The target is the bacterial ribosome-associated translation inhibitor RaiA.

Target sequence: MTMEANVLIHWKGLRNDEDVQIHLSDRCREIAEEFPETQLYELSIEASHRKIQCHGHVNGKQTRVAAHAQDLPTARQAADLVLDKLHRELRREHDKRIFSRRRRAQRDPSKRILQ

Starting nanobody, numbered sequentially along its chain: EVQLVESGGGLVQAGGSLRLSCAASGSGARFGASRWYRQAPGKQRELVASINSRGSTDYVDSVKGRFTISRDNAENTLYLQMNSLKPEDTAVYYCWDLGPGNVVQDYWGQGTQVTVSS

Predicted starting complex, target first:
């Protein structure tokens, strides 16, 4: 109910854009609803030499993924690409956890009954 | 750390009015871009109203003309004035804020129940 993932956005070397940060916050929340184990979405958006780069991290209970994008013309493009990459990594980590649980349950007959 | 606390919910007959308040507290608390959401039992949470840092507002179609979002930055309080209430407005209402500045974090309140009877 109030266990929503936190969204944290750092703007370095450029002015923030309220419409962009609301958009990015909304995207993070949508991803967090798909992956309720996630607790923190952190984006760092930085301007360098008239180009934009973004680093992104998602942390949670037994979850840690990161992504990076650089040489993009806008903050939105850089951050959206990072979020796309983080989303794919979260899905990959989620799928790995499901496979590991199934293999462990098959090796331990007592857990197979409970699942 | 910033905390958001909603109040003003309750039971009201259809056609009635309620005003919800969301008070921000904690060191450095101030509103940036703020929203009210609601969630009815068995439904997904939906956006109801928004107000940006410049004071520009927007509403979901089902509440336009009936609800008004406002903010008092001096009192660190967000409001939702709800008029002409309908049974379909029954939900838990949540406030949300995305703080200002170069390091931005969002905050959620715990919710206040609004129940509209026929």
């Amino acid at each position: 109910m109030t266990m929503e993932a936190n969204v944290l956005i750092h703007w370095k070397g450029l002015r923030n854009d309220e419409d962009v940060q609301i958009h990015l916050s909304d995207r993070c929340r949508e991803i967090a609803e798909e992956f309720p184990e996630t607790q923190l979405y952190e984006l760092s958006i930085e301007a360098s030499h008239r180009k934009i780069q973004c680093h992104g991290h998602v942390n949670g209970k037994q979850t840690r993924v990161a992504a990076h994008a650089q040489d993009l013309p806008t903050a939105r493009q850089a951050a959206d690409l990072v979020l796309d990459k983080l989303h794919r990594e979260l899905r990959r980590e989620h799928d790995k956890r499901i496979f590991s649980r199934r293999r462990r349950a098959q090796r331990d007959p007592s857990k197979r009954i409970l699942q | 750390e910033v905390q958001l606390v909603e109040s003003g919910g309750g039971l009201v007959q259809a056609g009635g009015s309620l005003r919800l308040s969301c008070a921000a507290s904690g060191s450095g608390a101030r509103f940036g871009a703020s929203r009210w959401y609601r969630q009815a039992p068995g439904k997904q949470r939906e956006l109801v109203a928004s107000i940006n840092s410049r004071g520009s507002t927007d509403y979901v179609d089902s509440v336009k003309g009936r609800f008004t979002i406002s903010r008092d930055n001096a009192e660190n309080t967000l409001y939702l004035q709800m008029n002409s209430l309908k049974p379909e407005d029954t939900a838990v209402y949540y406030c949300w804020d995305l703080g200002p500045g170069n390091v931005v974090q969002d905050y959620w309140g715990q919710g206040t129940q609004v129940t509209v009877s026929s």

All structures and outcomes here were predicted rather than measured, and real binding may differ.

## Step 1: L98T

In the binder's CDR3 loop, L98 rested against the target's helix residues Q21 and I22. With threonine there, the design was expected to be a much weaker binder than the start. No reliable complex was predicted, perhaps because a shorter, more polar side chain covered the helix poorly.

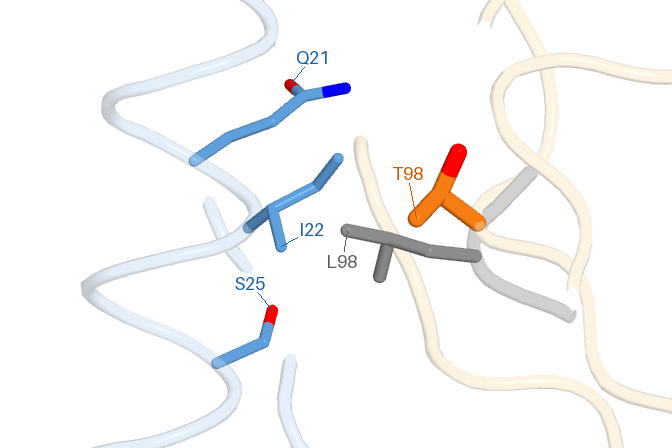
L98T beside target Q21, I22 and S25, with the old side chain gray, the new one orange and target residues blue. Dashes in these pictures mark polar contacts in a single prediction; only those that persist from model to model count as bonds in the text.

## Step 2: N52L

N52, in CDR2, only grazed target E18. Changing it to leucine left predicted binding about the same, and the mutation was not kept. L52 lay against E18, but the binder's R54 lost its salt bridge to that glutamate, so gain and loss may have cancelled.

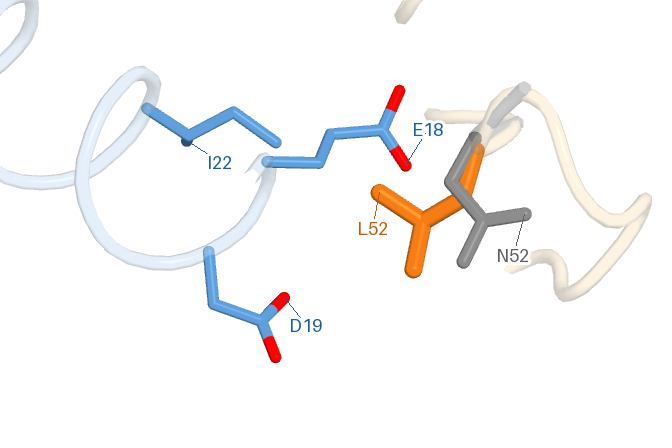
N52L near target E18, D19 and I22.

## Step 3: R54K

Lysine replaced the CDR2 arginine that formed a salt bridge with target E18. The variant was expected to be neither a stronger nor a weaker binder, and the starting design stayed in place. K54 made no lasting contact with the target, which suggested that the bridge contributed little.

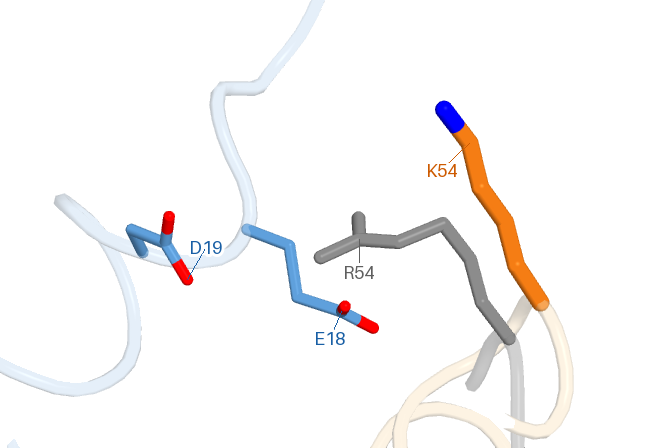
R54K with target E18 and D19.

## Step 4: S53K

S53, also in CDR2, hydrogen-bonded to target E18 through both backbone and side chain. Lysine here was expected to make a far weaker binder. The nanobody could not be placed with confidence. A charge complementary to E18 apparently could not replace a short, well-aimed hydroxyl group.

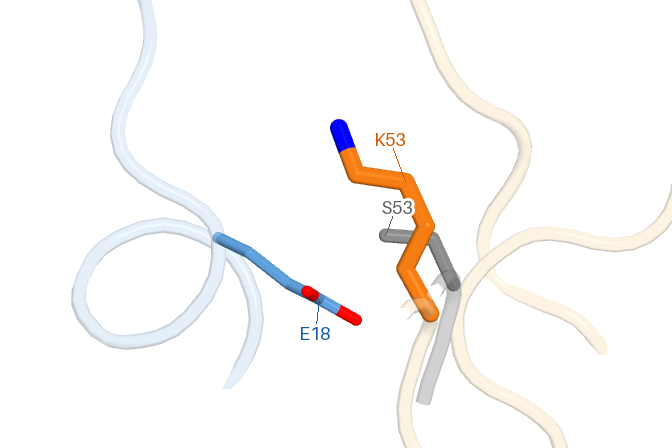
S53K next to target E18.

## Step 5: G101L

This mutation added a leucine side chain in CDR3, where the backbone of G101 hydrogen-bonded to target N16. The result was expected to be a much weaker binder, and no dependable binding arrangement emerged. A greasy side chain may have been ill-suited to this spot beside a polar target loop.

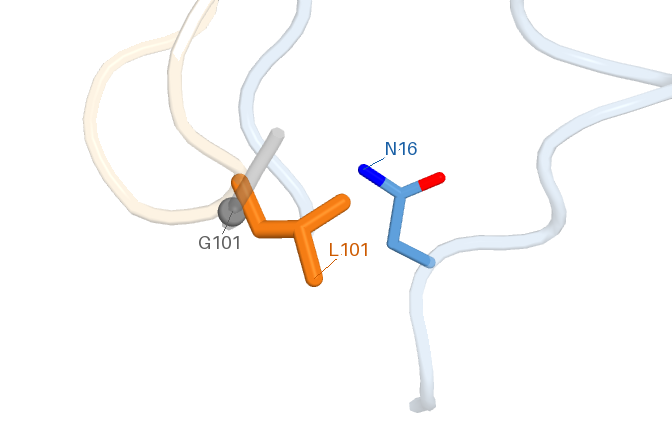
G101L beside target N16.

## Step 6: S53A

Alanine removed the hydroxyl with which binder S53 bonded to target E18. A far weaker binder was expected, and the modelled complex was uncertain. Since alanine is too small to cause crowding, the missing hydrogen bond was the likely cause.

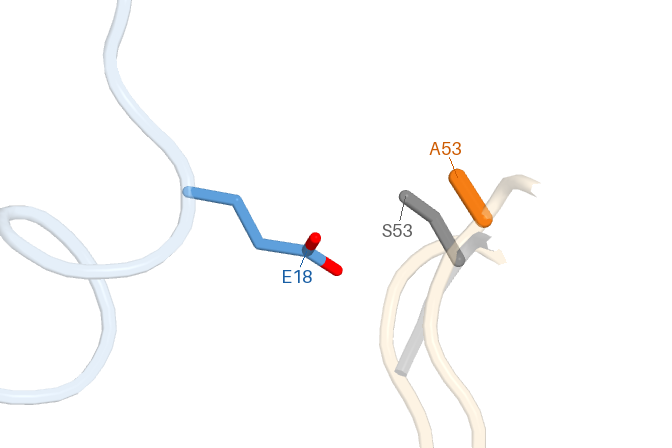
S53A with target E18.

## Step 7: Q105R

Q105, in CDR3, brushed N6, V7 and L8 on a target strand. With arginine in its place, the nanobody was expected to be a stronger binder, and it became the best design so far. R105 touched V7 and L8 only lightly, so the contacts did not explain the gain.

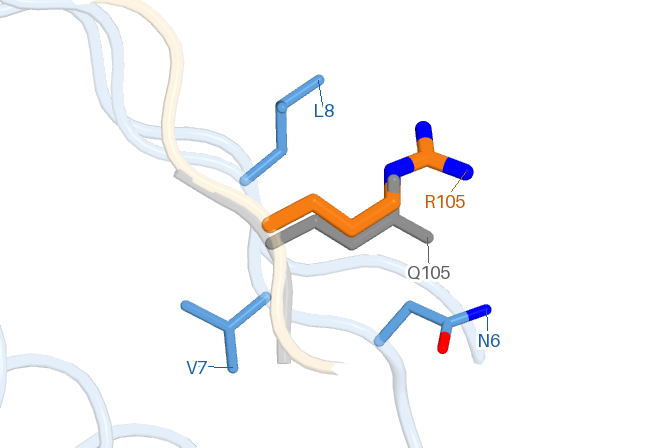
Q105R along target N6, V7 and L8.

## Step 8: G101T

On the design carrying Q105R, threonine replaced the glycine whose backbone bonded to target N16. This variant was expected to be a much weaker binder than the best design so far. Its position on the target was unresolved. Threonine branches close to the backbone and may have disfavored the shape this loop needed.

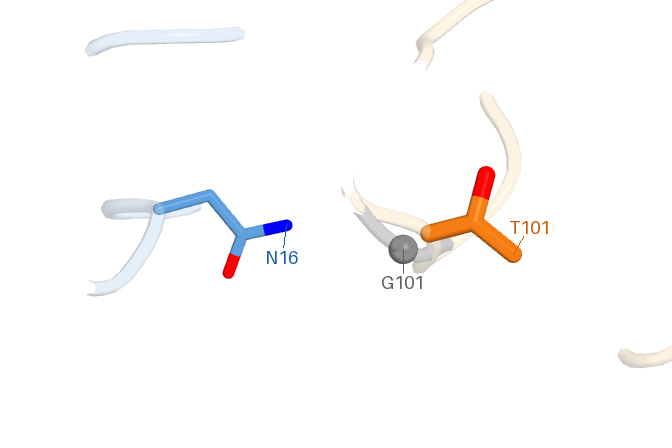
G101T near target N16.

## Step 9: R35L

R35, in CDR1, formed a salt bridge with target D26 while lying near the like charge of target R29. Leucine in its place was expected to give a far weaker binder. No trustworthy complex was obtained, suggesting that the bridge was worth more than any relief from repulsion.

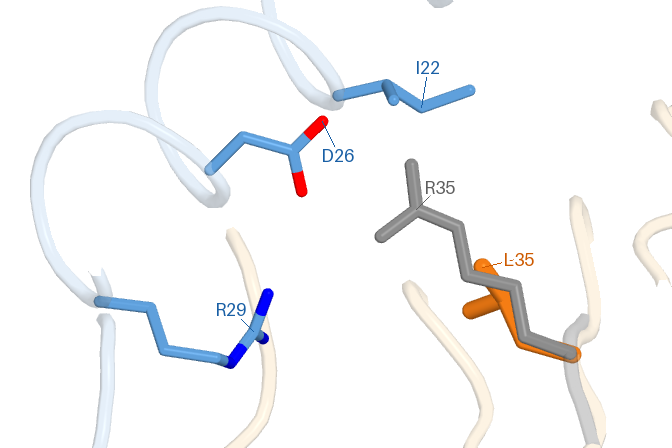
R35L laid onto the earlier design's pose, with target I22, D26 and R29.

## Step 10: V104S

In CDR3, V104 paired backbone to backbone with target I9 and leaned on target Q21. The serine variant was expected to be a weaker binder. S104 kept both contacts and added hydrogen bonds to target W11 and Q21, but binder D106 lost its hydrogen bonds to target V7. The new polar bonds probably did not repay the disturbed strand pairing.

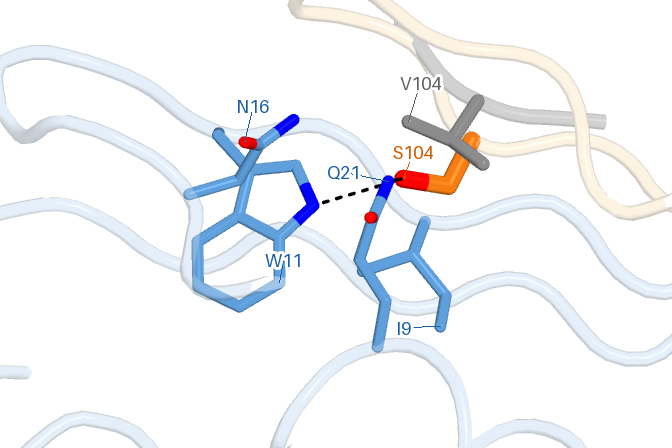
V104S among target I9, W11, N16 and Q21.

## Step 11: V104L

Leucine lengthened the same valine, which lay by target I9 and Q21. This design was expected to be a much weaker binder, with no convincing placement on the target. There may have been too little room for a longer side chain while the backbones stayed properly paired.

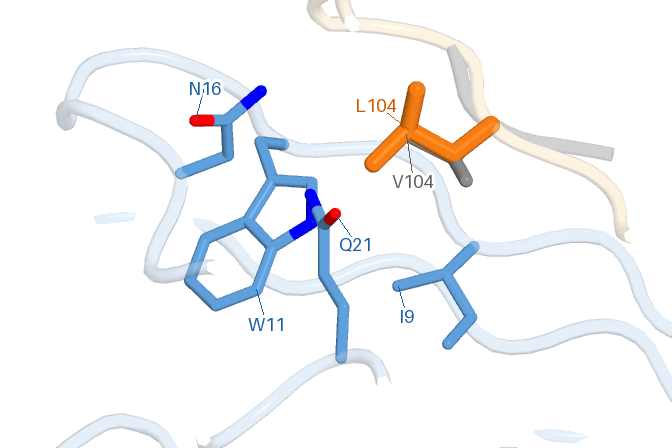
V104L with target I9, W11, N16 and Q21.

## Step 12: S53L

Binder S53, the hydrogen-bond partner of target E18, was changed to leucine. The prediction was for a far weaker binder, without a reliable complex. Charged, small and bulky nonpolar replacements had all fared alike, pointing to a specific need for the serine hydroxyl.

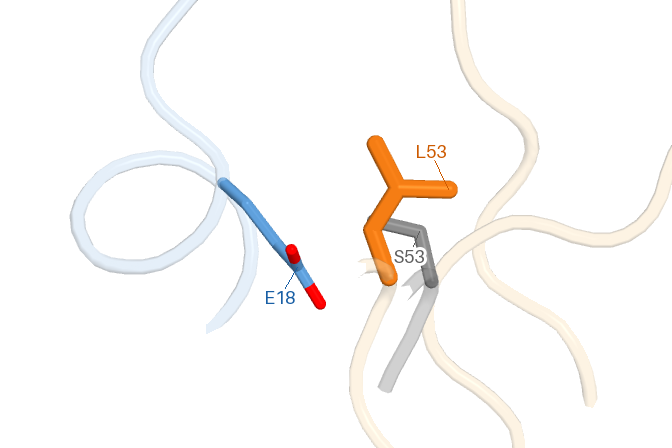
S53L beside target E18.

## Step 13: L98F

Phenylalanine replaced the CDR3 leucine that rested on target Q21 and I22. The variant was expected to be a stronger binder, making L98F/Q105R the best design so far.

F98 retained those contacts and also reached target S25 on the helix and V7 and I9 on the strand. Nearby, binder W96 settled against target I22 and R105 against target L8, while V104 lost its contact with Q21. The broad ring probably filled the space between helix and strand, which would also explain the poor showing of the small threonine.

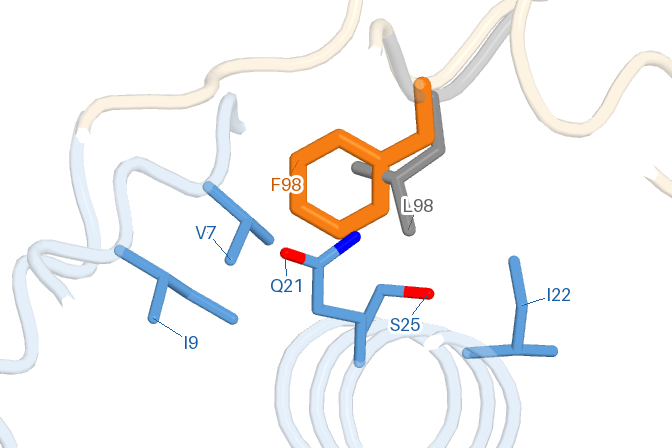
L98F among target V7, I9, Q21, I22 and S25.

## Step 14: D106Y

D106, in CDR3, hydrogen-bonded to target N6 and V7 and, in this design, formed a salt bridge with target R29. Tyrosine there was expected to make a much weaker binder. The complex could not be modelled confidently. Trading a compact carboxylate for a large ring likely disrupted the polar network along the strand.

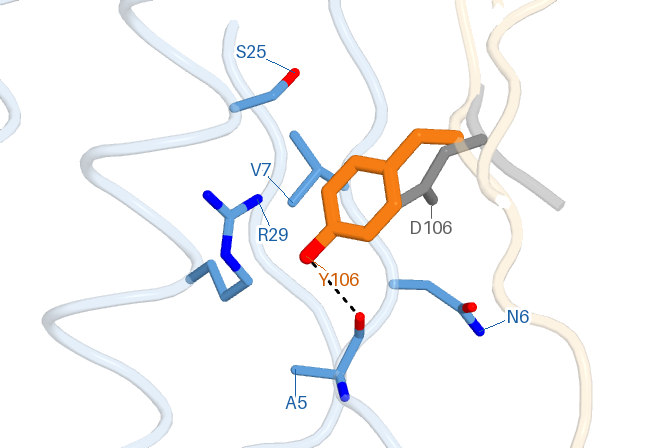
D106Y near target A5, N6, V7, S25 and R29.

## Step 15: V104A

Alanine trimmed binder V104, which by now contacted only target I9, through its backbone. A stronger binder was expected, and L98F/V104A/Q105R became the best design so far.

A104 kept the backbone bond, and binder D106 gained packing against target V7, although F98 drew away from target I22 and N102 stopped leaning on target W11. A small nonpolar side chain may have let the strands settle together without the competing hydrogen bonds of serine. Alanine was tried only alongside F98, so its benefit might depend on that ring.

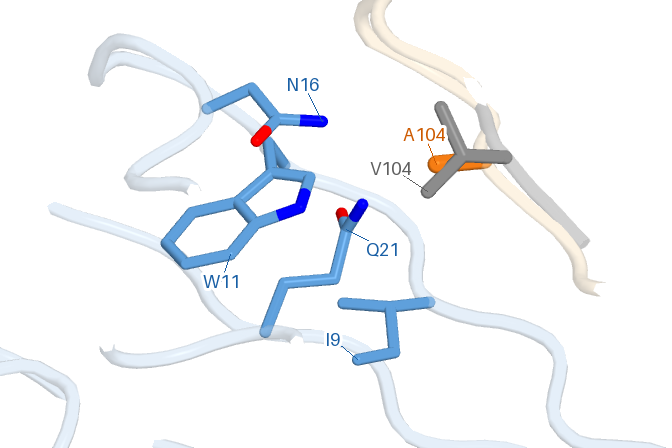
V104A beside target I9, W11, N16 and Q21.

## Step 16: D106Y

The tyrosine mutation was repeated with A104 present, where D106 both hydrogen-bonded to and rested against target N6 and V7. The variant was expected to be a weaker binder, and aspartate stayed. Y106 bonded to the backbone of target A5 and lay against V7 and R29, but the bonds to N6 and V7 vanished, as did the contact of binder F98 with V7. The ring seemed to loosen the hold on the strand.

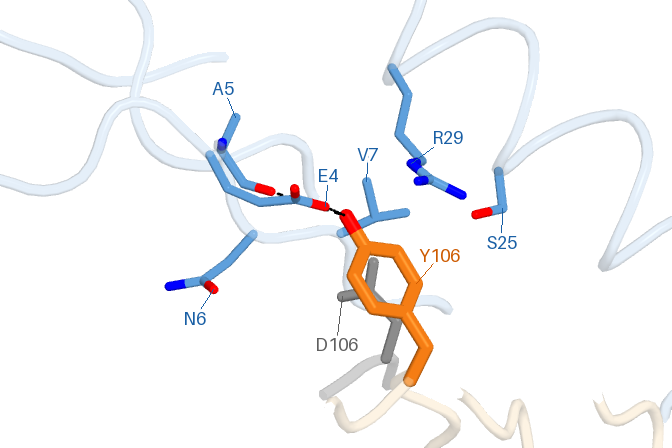
D106Y with target E4, A5, N6, V7, S25 and R29.

## Step 17: R35Y

Tyrosine took the place of binder R35, the salt-bridge partner of target D26. The design was expected to be a far weaker binder, and its docking was uncertain. As with leucine, the probable cause was the loss of a positive charge facing D26.

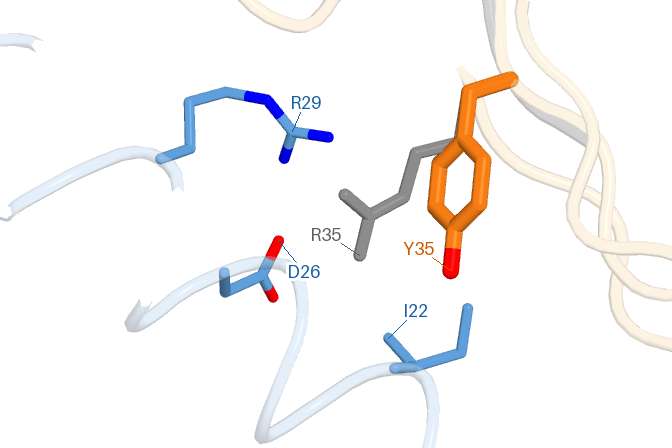
R35Y laid onto the earlier design's pose, beside target I22, D26 and R29.

## Step 18: G101D

Aspartate was introduced at binder G101, whose backbone bonded to target N16. Binding was expected to be about unchanged, and the mutation was not carried forward. D101 kept that bond, and binder P100 and N102 gained contacts with target N16 and W11 respectively, while V103 lost its contact with target H10. Glycine was therefore not essential. Aspartate, polar and common in tight turns, may have suited the loop better than leucine or threonine.

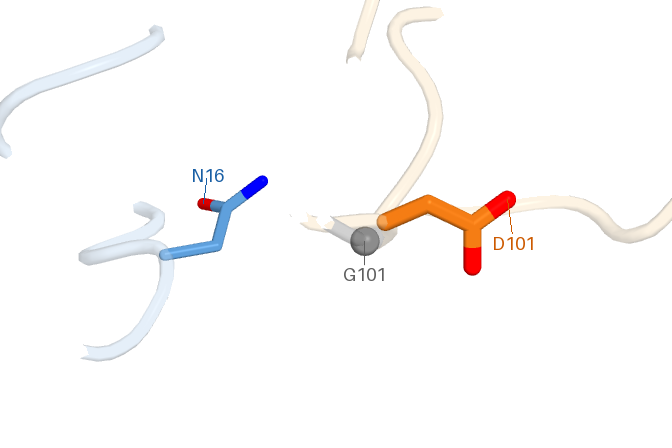
G101D next to target N16.

## Step 19: A104K

Lysine replaced the alanine whose backbone paired with target I9. This was expected to be a much weaker binder than the best design so far. K104 preserved the pairing and pressed on target Q21, but hydrogen bonds from binder Y37 to target R29 and from binder G99 to Q21 disappeared. The long, charged side chain probably pushed the nanobody away from the helix.

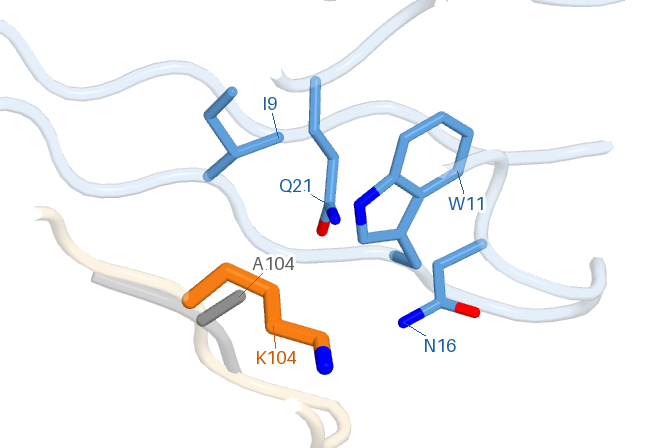
A104K among target I9, W11, N16 and Q21.

## What RaiA wants from a binder

The best design overall carried L98F/V104A/Q105R and was expected to be a much stronger binder than the start, with a confidently predicted interface.

Final sequence: EVQLVESGGGLVQAGGSLRLSCAASGSGARFGASRWYRQAPGKQRELVASINSRGSTDYVDSVKGRFTISRDNAENTLYLQMNSLKPEDTAVYYCWDFGPGNVARDYWGQGTQVTVSS

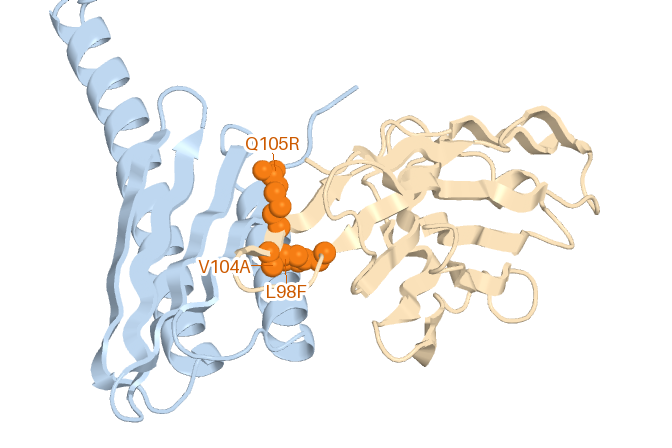
The final complex, with the target pale blue, the binder pale orange and the side chains of L98F/V104A/Q105R as orange spheres.

The predictions favored a CDR3 running along the target's strand, with the backbones of binder residues 102, 104 and 106 paired to target W11, I9 and V7. Around that pairing, they favored a large aromatic residue at 98 to span strand and helix, a small nonpolar one at 104, and aspartate at 106. Arginine was preferred to glutamine at 105 and ended up against target L8, though the reason for its benefit was unclear.

On the helix, the predictions favored two polar anchors: binder S53 hydrogen-bonded to target E18, and binder R35 bridged to target D26. The mutations tried at binder positions 52 and 54 mattered little, and 101 accepted glycine or aspartate. The predicted changes to avoid were replacing either anchor, threonine at 98, leucine or threonine at 101, a long or polar side chain at 104, and tyrosine at 106.